Client: The target is a bacterial DUF3343 domain-containing protein: MSGSPYAVVLVPSTSHAIRGERALNMAGITSKLIPVPRTISSECGVCLRIAHHDREAVKKALNEARVPIHRIVDV

The starting nanobody is: QVQLVESGGGLVQAGGSLRLSCAASGFTEPPLLVYWYRQAPGKEREWVAAILTINGFAEYADSVKGRFTISRDNAKNTVYLQMNSLKPEDTAVYYCYVNQDRPYWGQGTQVTVSA

How does it sit?

Consultant: All structures and outcomes here are computed, not measured. Numbering runs sequentially along each chain, without an antibody scheme.

Along the target's helical face, binder Phe57 rests against Thr14, Ser15 and Ile18, while binder Tyr35 and Trp47 meet Arg22. Binder Glu59, Tyr35 and Tyr97 hydrogen-bond to target Ser15, Glu21 and Asn25, respectively. Binder Leu32 covers the target strand at Leu33, Ile34 and Pro35. The binder's own Leu33 bridges target Ile18 and Leu33, and its Asn99 hydrogen-bonds to the target's Ser31 backbone.

Client: What if the binder has phenylalanine in place of Leu32, isoleucine in place of Phe57 and serine in place of Glu59?

Consultant: That candidate scores below the start. Phe32 trades target Leu33 for Val46, Ser59 still bonds to target Ser15, and Ile57 makes no lasting contact. The binder shifts, losing its bond to target Asn25 and gaining one to Lys32. Poorer helix coverage may contribute.

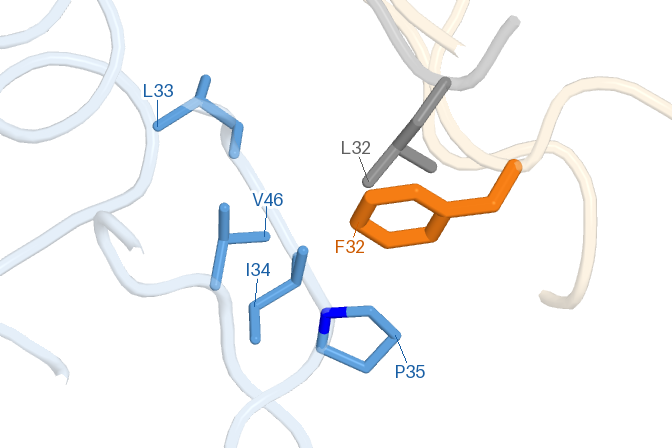
Phenylalanine (orange) in place of Leu32 (gray), with target Leu33, Ile34, Pro35 and Val46 (blue). Here and below, any dashes link polar atoms that lie close in one sampled model; the discussion ignores those that don't recur across predictions.

Client: Isoleucine in place of Leu32, arginine in place of Tyr97 and leucine in place of Asn99?

Consultant: A large predicted loss, with no reliable placement. Leucine's side chain cannot hydrogen-bond to target Ser31, though any of these replacements could be responsible.

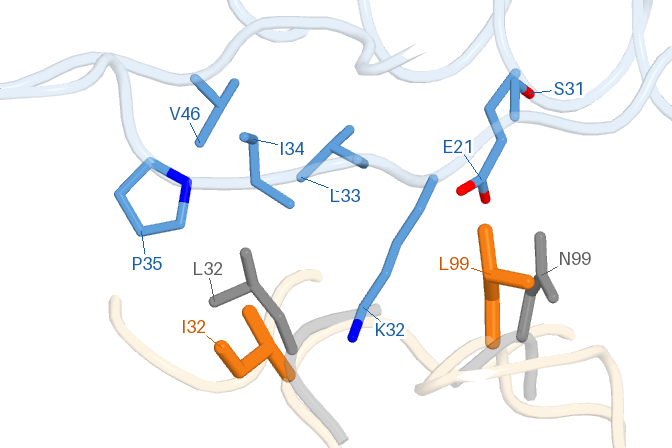
Binder Ile32 and Leu99 overlaid on the earlier pose, near target Glu21 and Ser31 through Pro35.

Client: Aspartate in place of Leu32, glycine in place of Tyr35 and phenylalanine in place of Tyr97?

Consultant: This is computed to be strongly unfavorable, and its position is uncertain. It plausibly suffers from putting charge against a greasy strand while removing hydroxyls that bond to target Glu21 and Asn25.

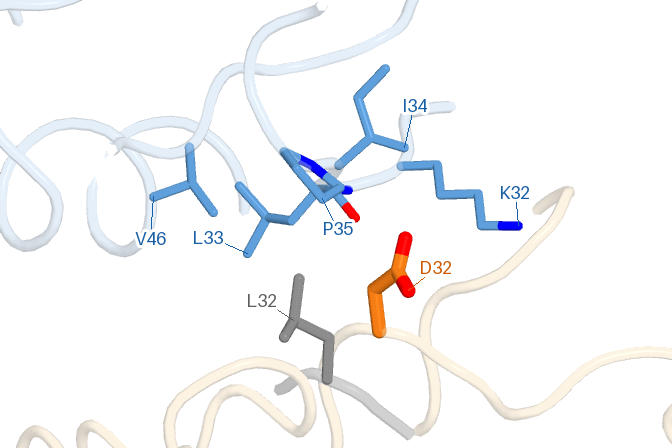
Aspartate in place of Leu32, near target Lys32 through Pro35.

Client: Asparagine in place of binder Leu33, lysine in place of Tyr35 and threonine in place of Tyr97?

Consultant: It scores far below the start. No dependable arrangement emerges; lost nonpolar contact with target Ile18 and Leu33 is one possible cause.

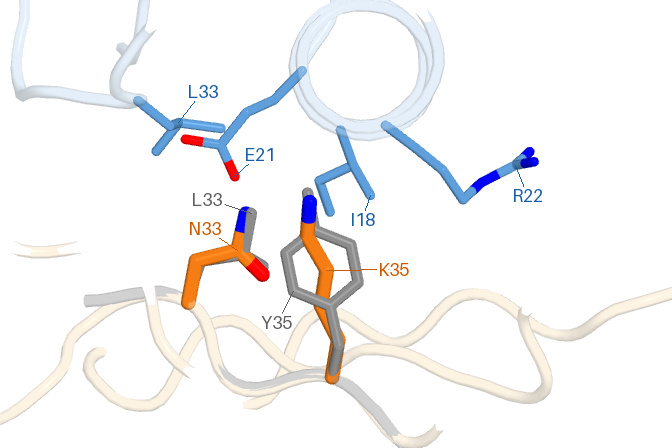
Binder Asn33 and Lys35 overlaid on the earlier pose, near target Ile18, Glu21, Arg22 and Leu33.

Client: Methionine in place of Val34?

Consultant: A predicted loss. Neither residue steadily touches the target, so the effect is probably indirect. Target Glu21 switches its hydrogen bond from binder Tyr35 to Asn99, and binder Glu59 loses its packing against Ser15.

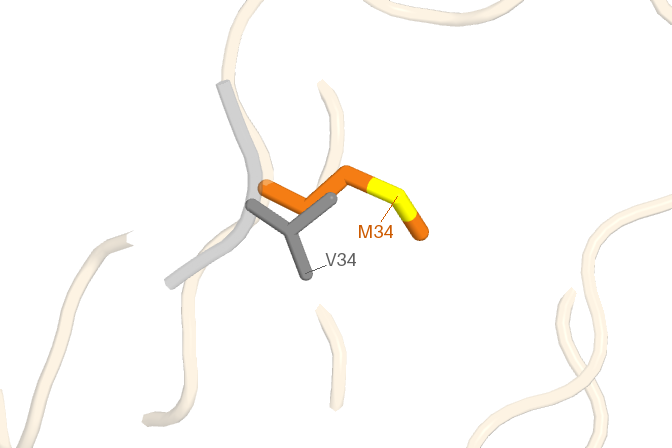
Methionine in place of Val34, with no target residue nearby.

Client: Histidine in place of binder Leu33?

Consultant: That scores far below the start and cannot be placed reliably. A polar ring probably fits poorly between target Ile18 and Leu33.

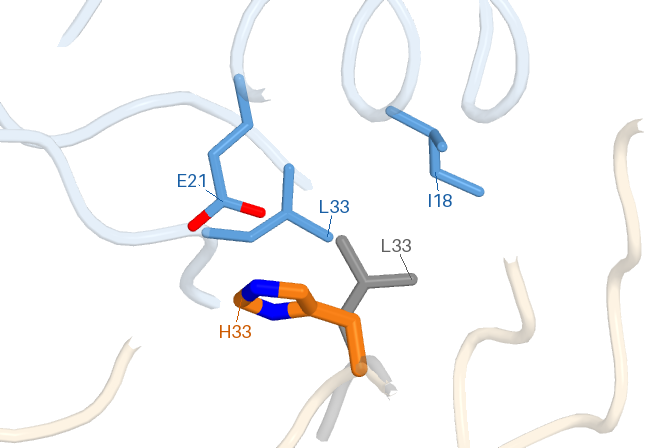
Histidine in place of binder Leu33, near target Ile18, Glu21 and Leu33.

Client: Asparagine in place of Tyr35, glycine in place of Glu59 and phenylalanine in place of Tyr97?

Consultant: A predicted gain, so all three carry forward as the baseline. Asn35 keeps the bond to target Glu21 but leaves Arg22, Gly59 gives up target Ser15, and Phe97 leans on target Asn25 without bonding. Binder Tyr37 now bonds to Asn25 and touches target Met26, while binder Asn99 adds a bond to Glu21. Smaller side chains may let these neighbors approach, but no replacement earns the credit alone.

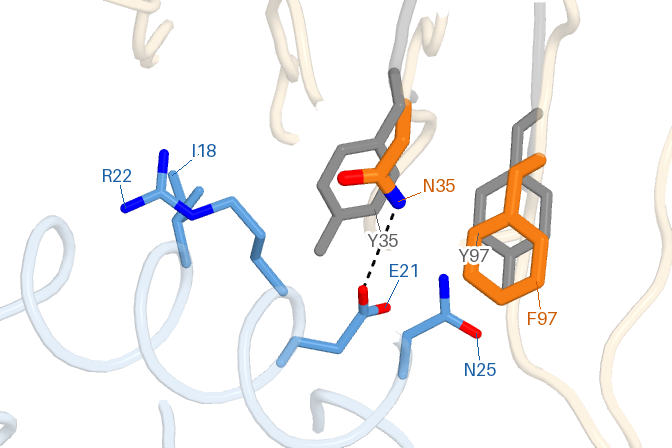
Binder Asn35 and Phe97, near target Ile18, Glu21, Arg22 and Asn25.

Client: Methionine in place of Phe97?

Consultant: It scores about level, so the baseline stays. Methionine also lies against target Asn25. Binder Tyr37 loses target Met26 and Asn99 loses its Ser31 bond, at little apparent cost.

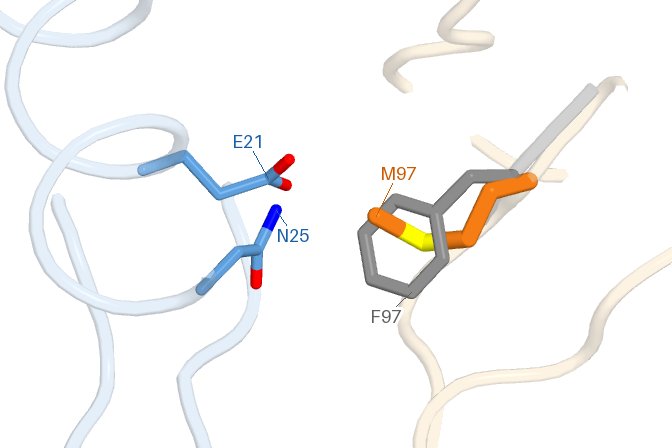
Methionine in place of Phe97, near target Glu21 and Asn25.

Client: Leucine in place of Asn99, alone?

Consultant: The predicted loss is large, leaving the docking unresolved. Asparagine's amide bonds to target Glu21 and the Ser31 backbone; similarly sized leucine cannot, suggesting polarity matters here.

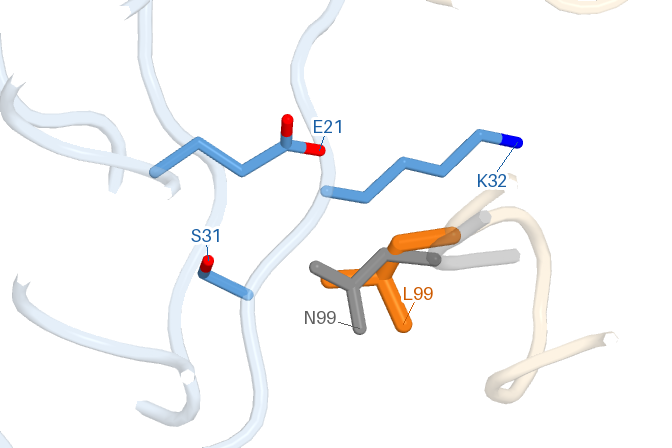
Leucine in place of Asn99, near target Glu21, Ser31 and Lys32.

Client: Aspartate in place of Glu29, phenylalanine in place of Leu32 and tyrosine in place of Phe97?

Consultant: This scores far below the baseline, without a trustworthy fit. Glu29 has no steady contact to lose. The bulkier residues might crowd the target's strand or Asn25.

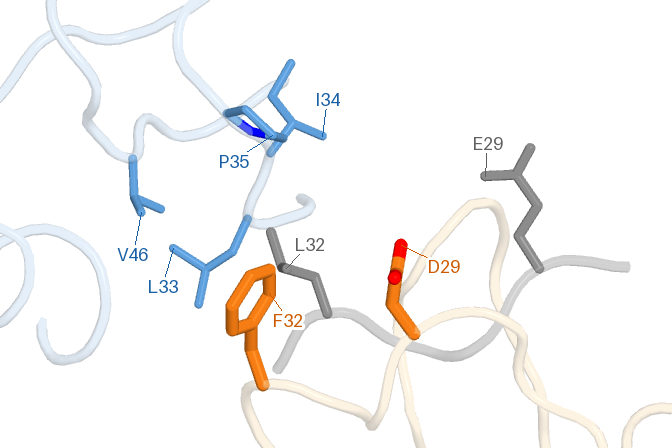
Binder Asp29 and Phe32, with target Leu33, Ile34, Pro35 and Val46.

Client: Leucine in place of Phe57?

Consultant: It is computed to be very unfavorable, with no settled orientation. Hydrophobicity alone seems insufficient over target Thr14, Ser15 and Ile18, which may need the broad, flat ring.

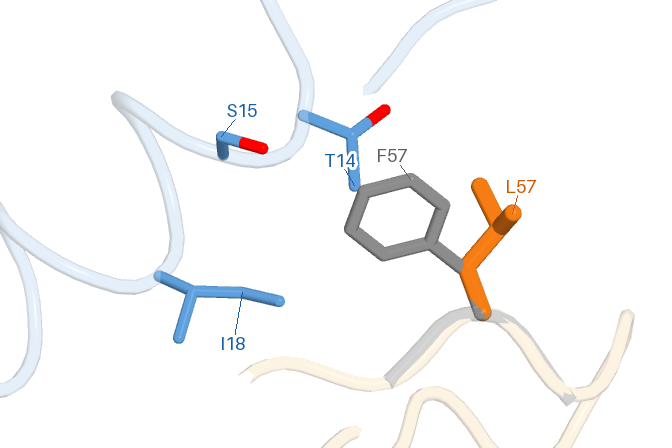
Leucine in place of Phe57, overlaid on the earlier pose near target Thr14, Ser15 and Ile18.

Client: Glutamate in place of binder Leu33, phenylalanine in place of Leu52 and serine in place of Phe97?

Consultant: A large predicted loss, and the new contacts are unclear. Binder Leu33 touches target Ile18, Leu33 and Glu21, so glutamate could face both burial and repulsion, although its effect is not isolated.

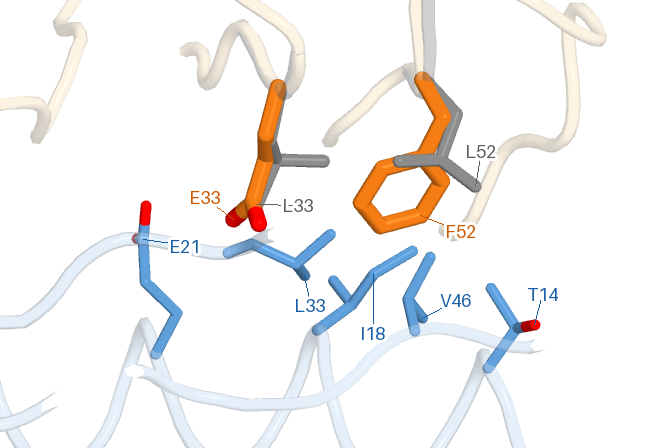
Binder Glu33 and Phe52 overlaid on the earlier pose, near target Thr14, Ile18, Glu21, Leu33 and Val46.

Client: Phenylalanine in place of binder Leu33, tyrosine in place of Phe97 and histidine in place of Asn99?

Consultant: The candidate scores far below the baseline and lacks a credible placement. Rings at positions 33 and 99 might overcrowd target Glu21, which both original residues touch.

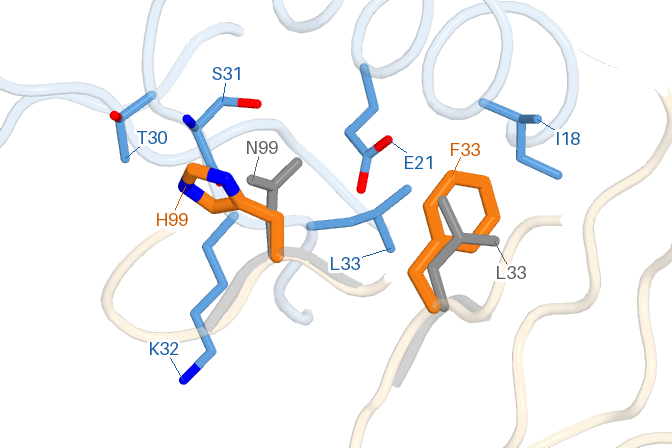
Binder Phe33 and His99 overlaid on the earlier pose, near target Ile18, Glu21 and Thr30 through Leu33.

Client: Glutamine in place of Leu32, arginine in place of Asn35 and aspartate in place of Phe97?

Consultant: Together they are computed to be strongly unfavorable, with the geometry uncertain. Glutamine may suit the nonpolar strand poorly, and arginine may be too long despite complementing target Glu21's charge.

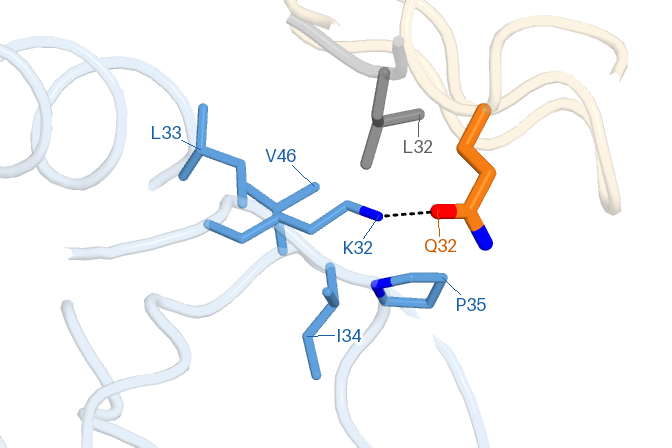
Glutamine in place of Leu32, near target Lys32 through Pro35.

Client: Tyrosine in place of both Phe57 and Phe97, with serine in place of Arg102?

Consultant: The predicted loss is large, with no dependable docking. Arg102 has no steady target partner. The added hydroxyls might disturb packing along the helix, but the contacts don't settle the cause.

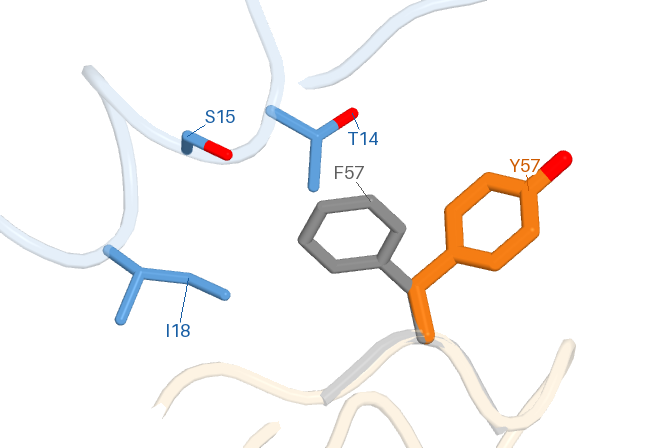
Tyrosine in place of Phe57, overlaid on the earlier pose near target Thr14, Ser15 and Ile18.

Client: Tyrosine in place of Leu52?

Consultant: That scores far below the baseline, its position unresolved. Leucine only grazes target Thr14, Leu33 and Val46, yet there may be no room for a ring.

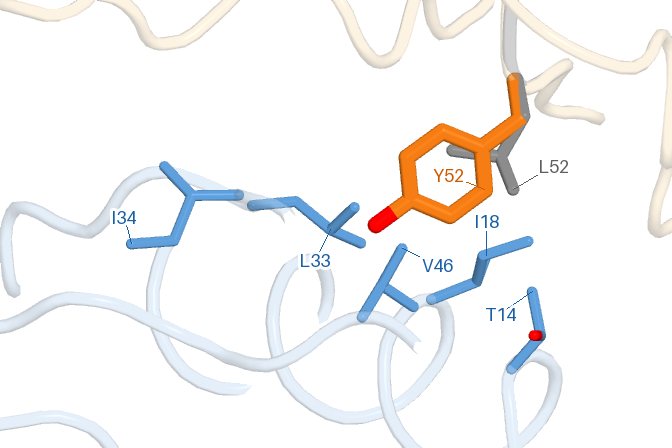
Tyrosine in place of Leu52, overlaid on the earlier pose near target Thr14, Leu33 and Val46.

Client: Asparagine in place of Phe97?

Consultant: A large predicted gain, making this the baseline. Asn97 hydrogen-bonds to target Asn25, where phenylalanine merely rests against it. Pairing the amides apparently outweighs binder Asn99 losing its contacts with target Ser31.

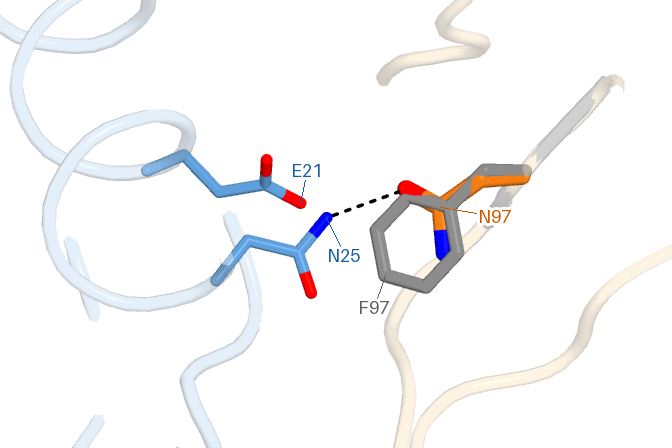
Asparagine in place of Phe97, near target Glu21 and Asn25.

Client: Which design is best overall?

Consultant: That one, with a confidently predicted interface and scoring far above the start. It carries asparagine in place of both Tyr35 and Tyr97, and glycine in place of Glu59: QVQLVESGGGLVQAGGSLRLSCAASGFTEPPLLVNWYRQAPGKEREWVAAILTINGFAGYADSVKGRFTISRDNAKNTVYLQMNSLKPEDTAVYYCNVNQDRPYWGQGTQVTVSA

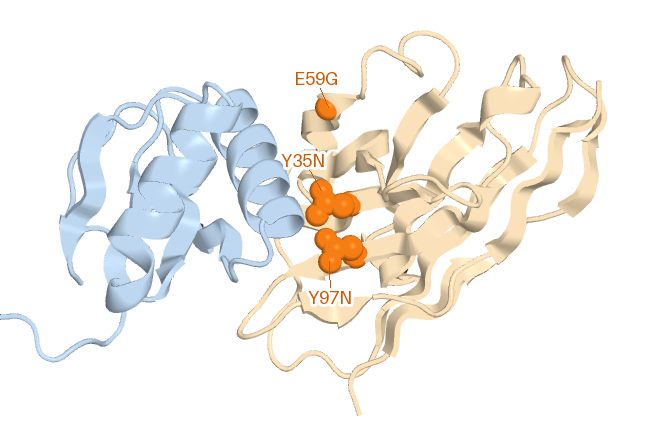
The final complex, with the target pale blue, the binder pale orange and changed side chains as orange spheres.

Client: What does this target want from a binder?

Consultant: The predictions favor closely fitted nonpolar residues beside compact hydrogen-bonding ones. Keep binder Leu32 along the target strand, binder Leu33 between target Ile18 and Leu33, Leu52 against that same target leucine, and Phe57 over target Thr14, Ser15 and Ile18.

On the polar side, they favor binder Asn35 and Asn99 bonding to target Glu21, and binder Asn97 and Tyr37 bonding to target Asn25. Binder Trp47 meets target Arg22, and Glu29 forms a modelled salt bridge with target Lys32. Bonds to target Ser15 and Ser31 appear dispensable.

Avoid histidine at binder position 33, methionine at 34, tyrosine at 52, and leucine at 57 or 99, since each alone brings a predicted loss.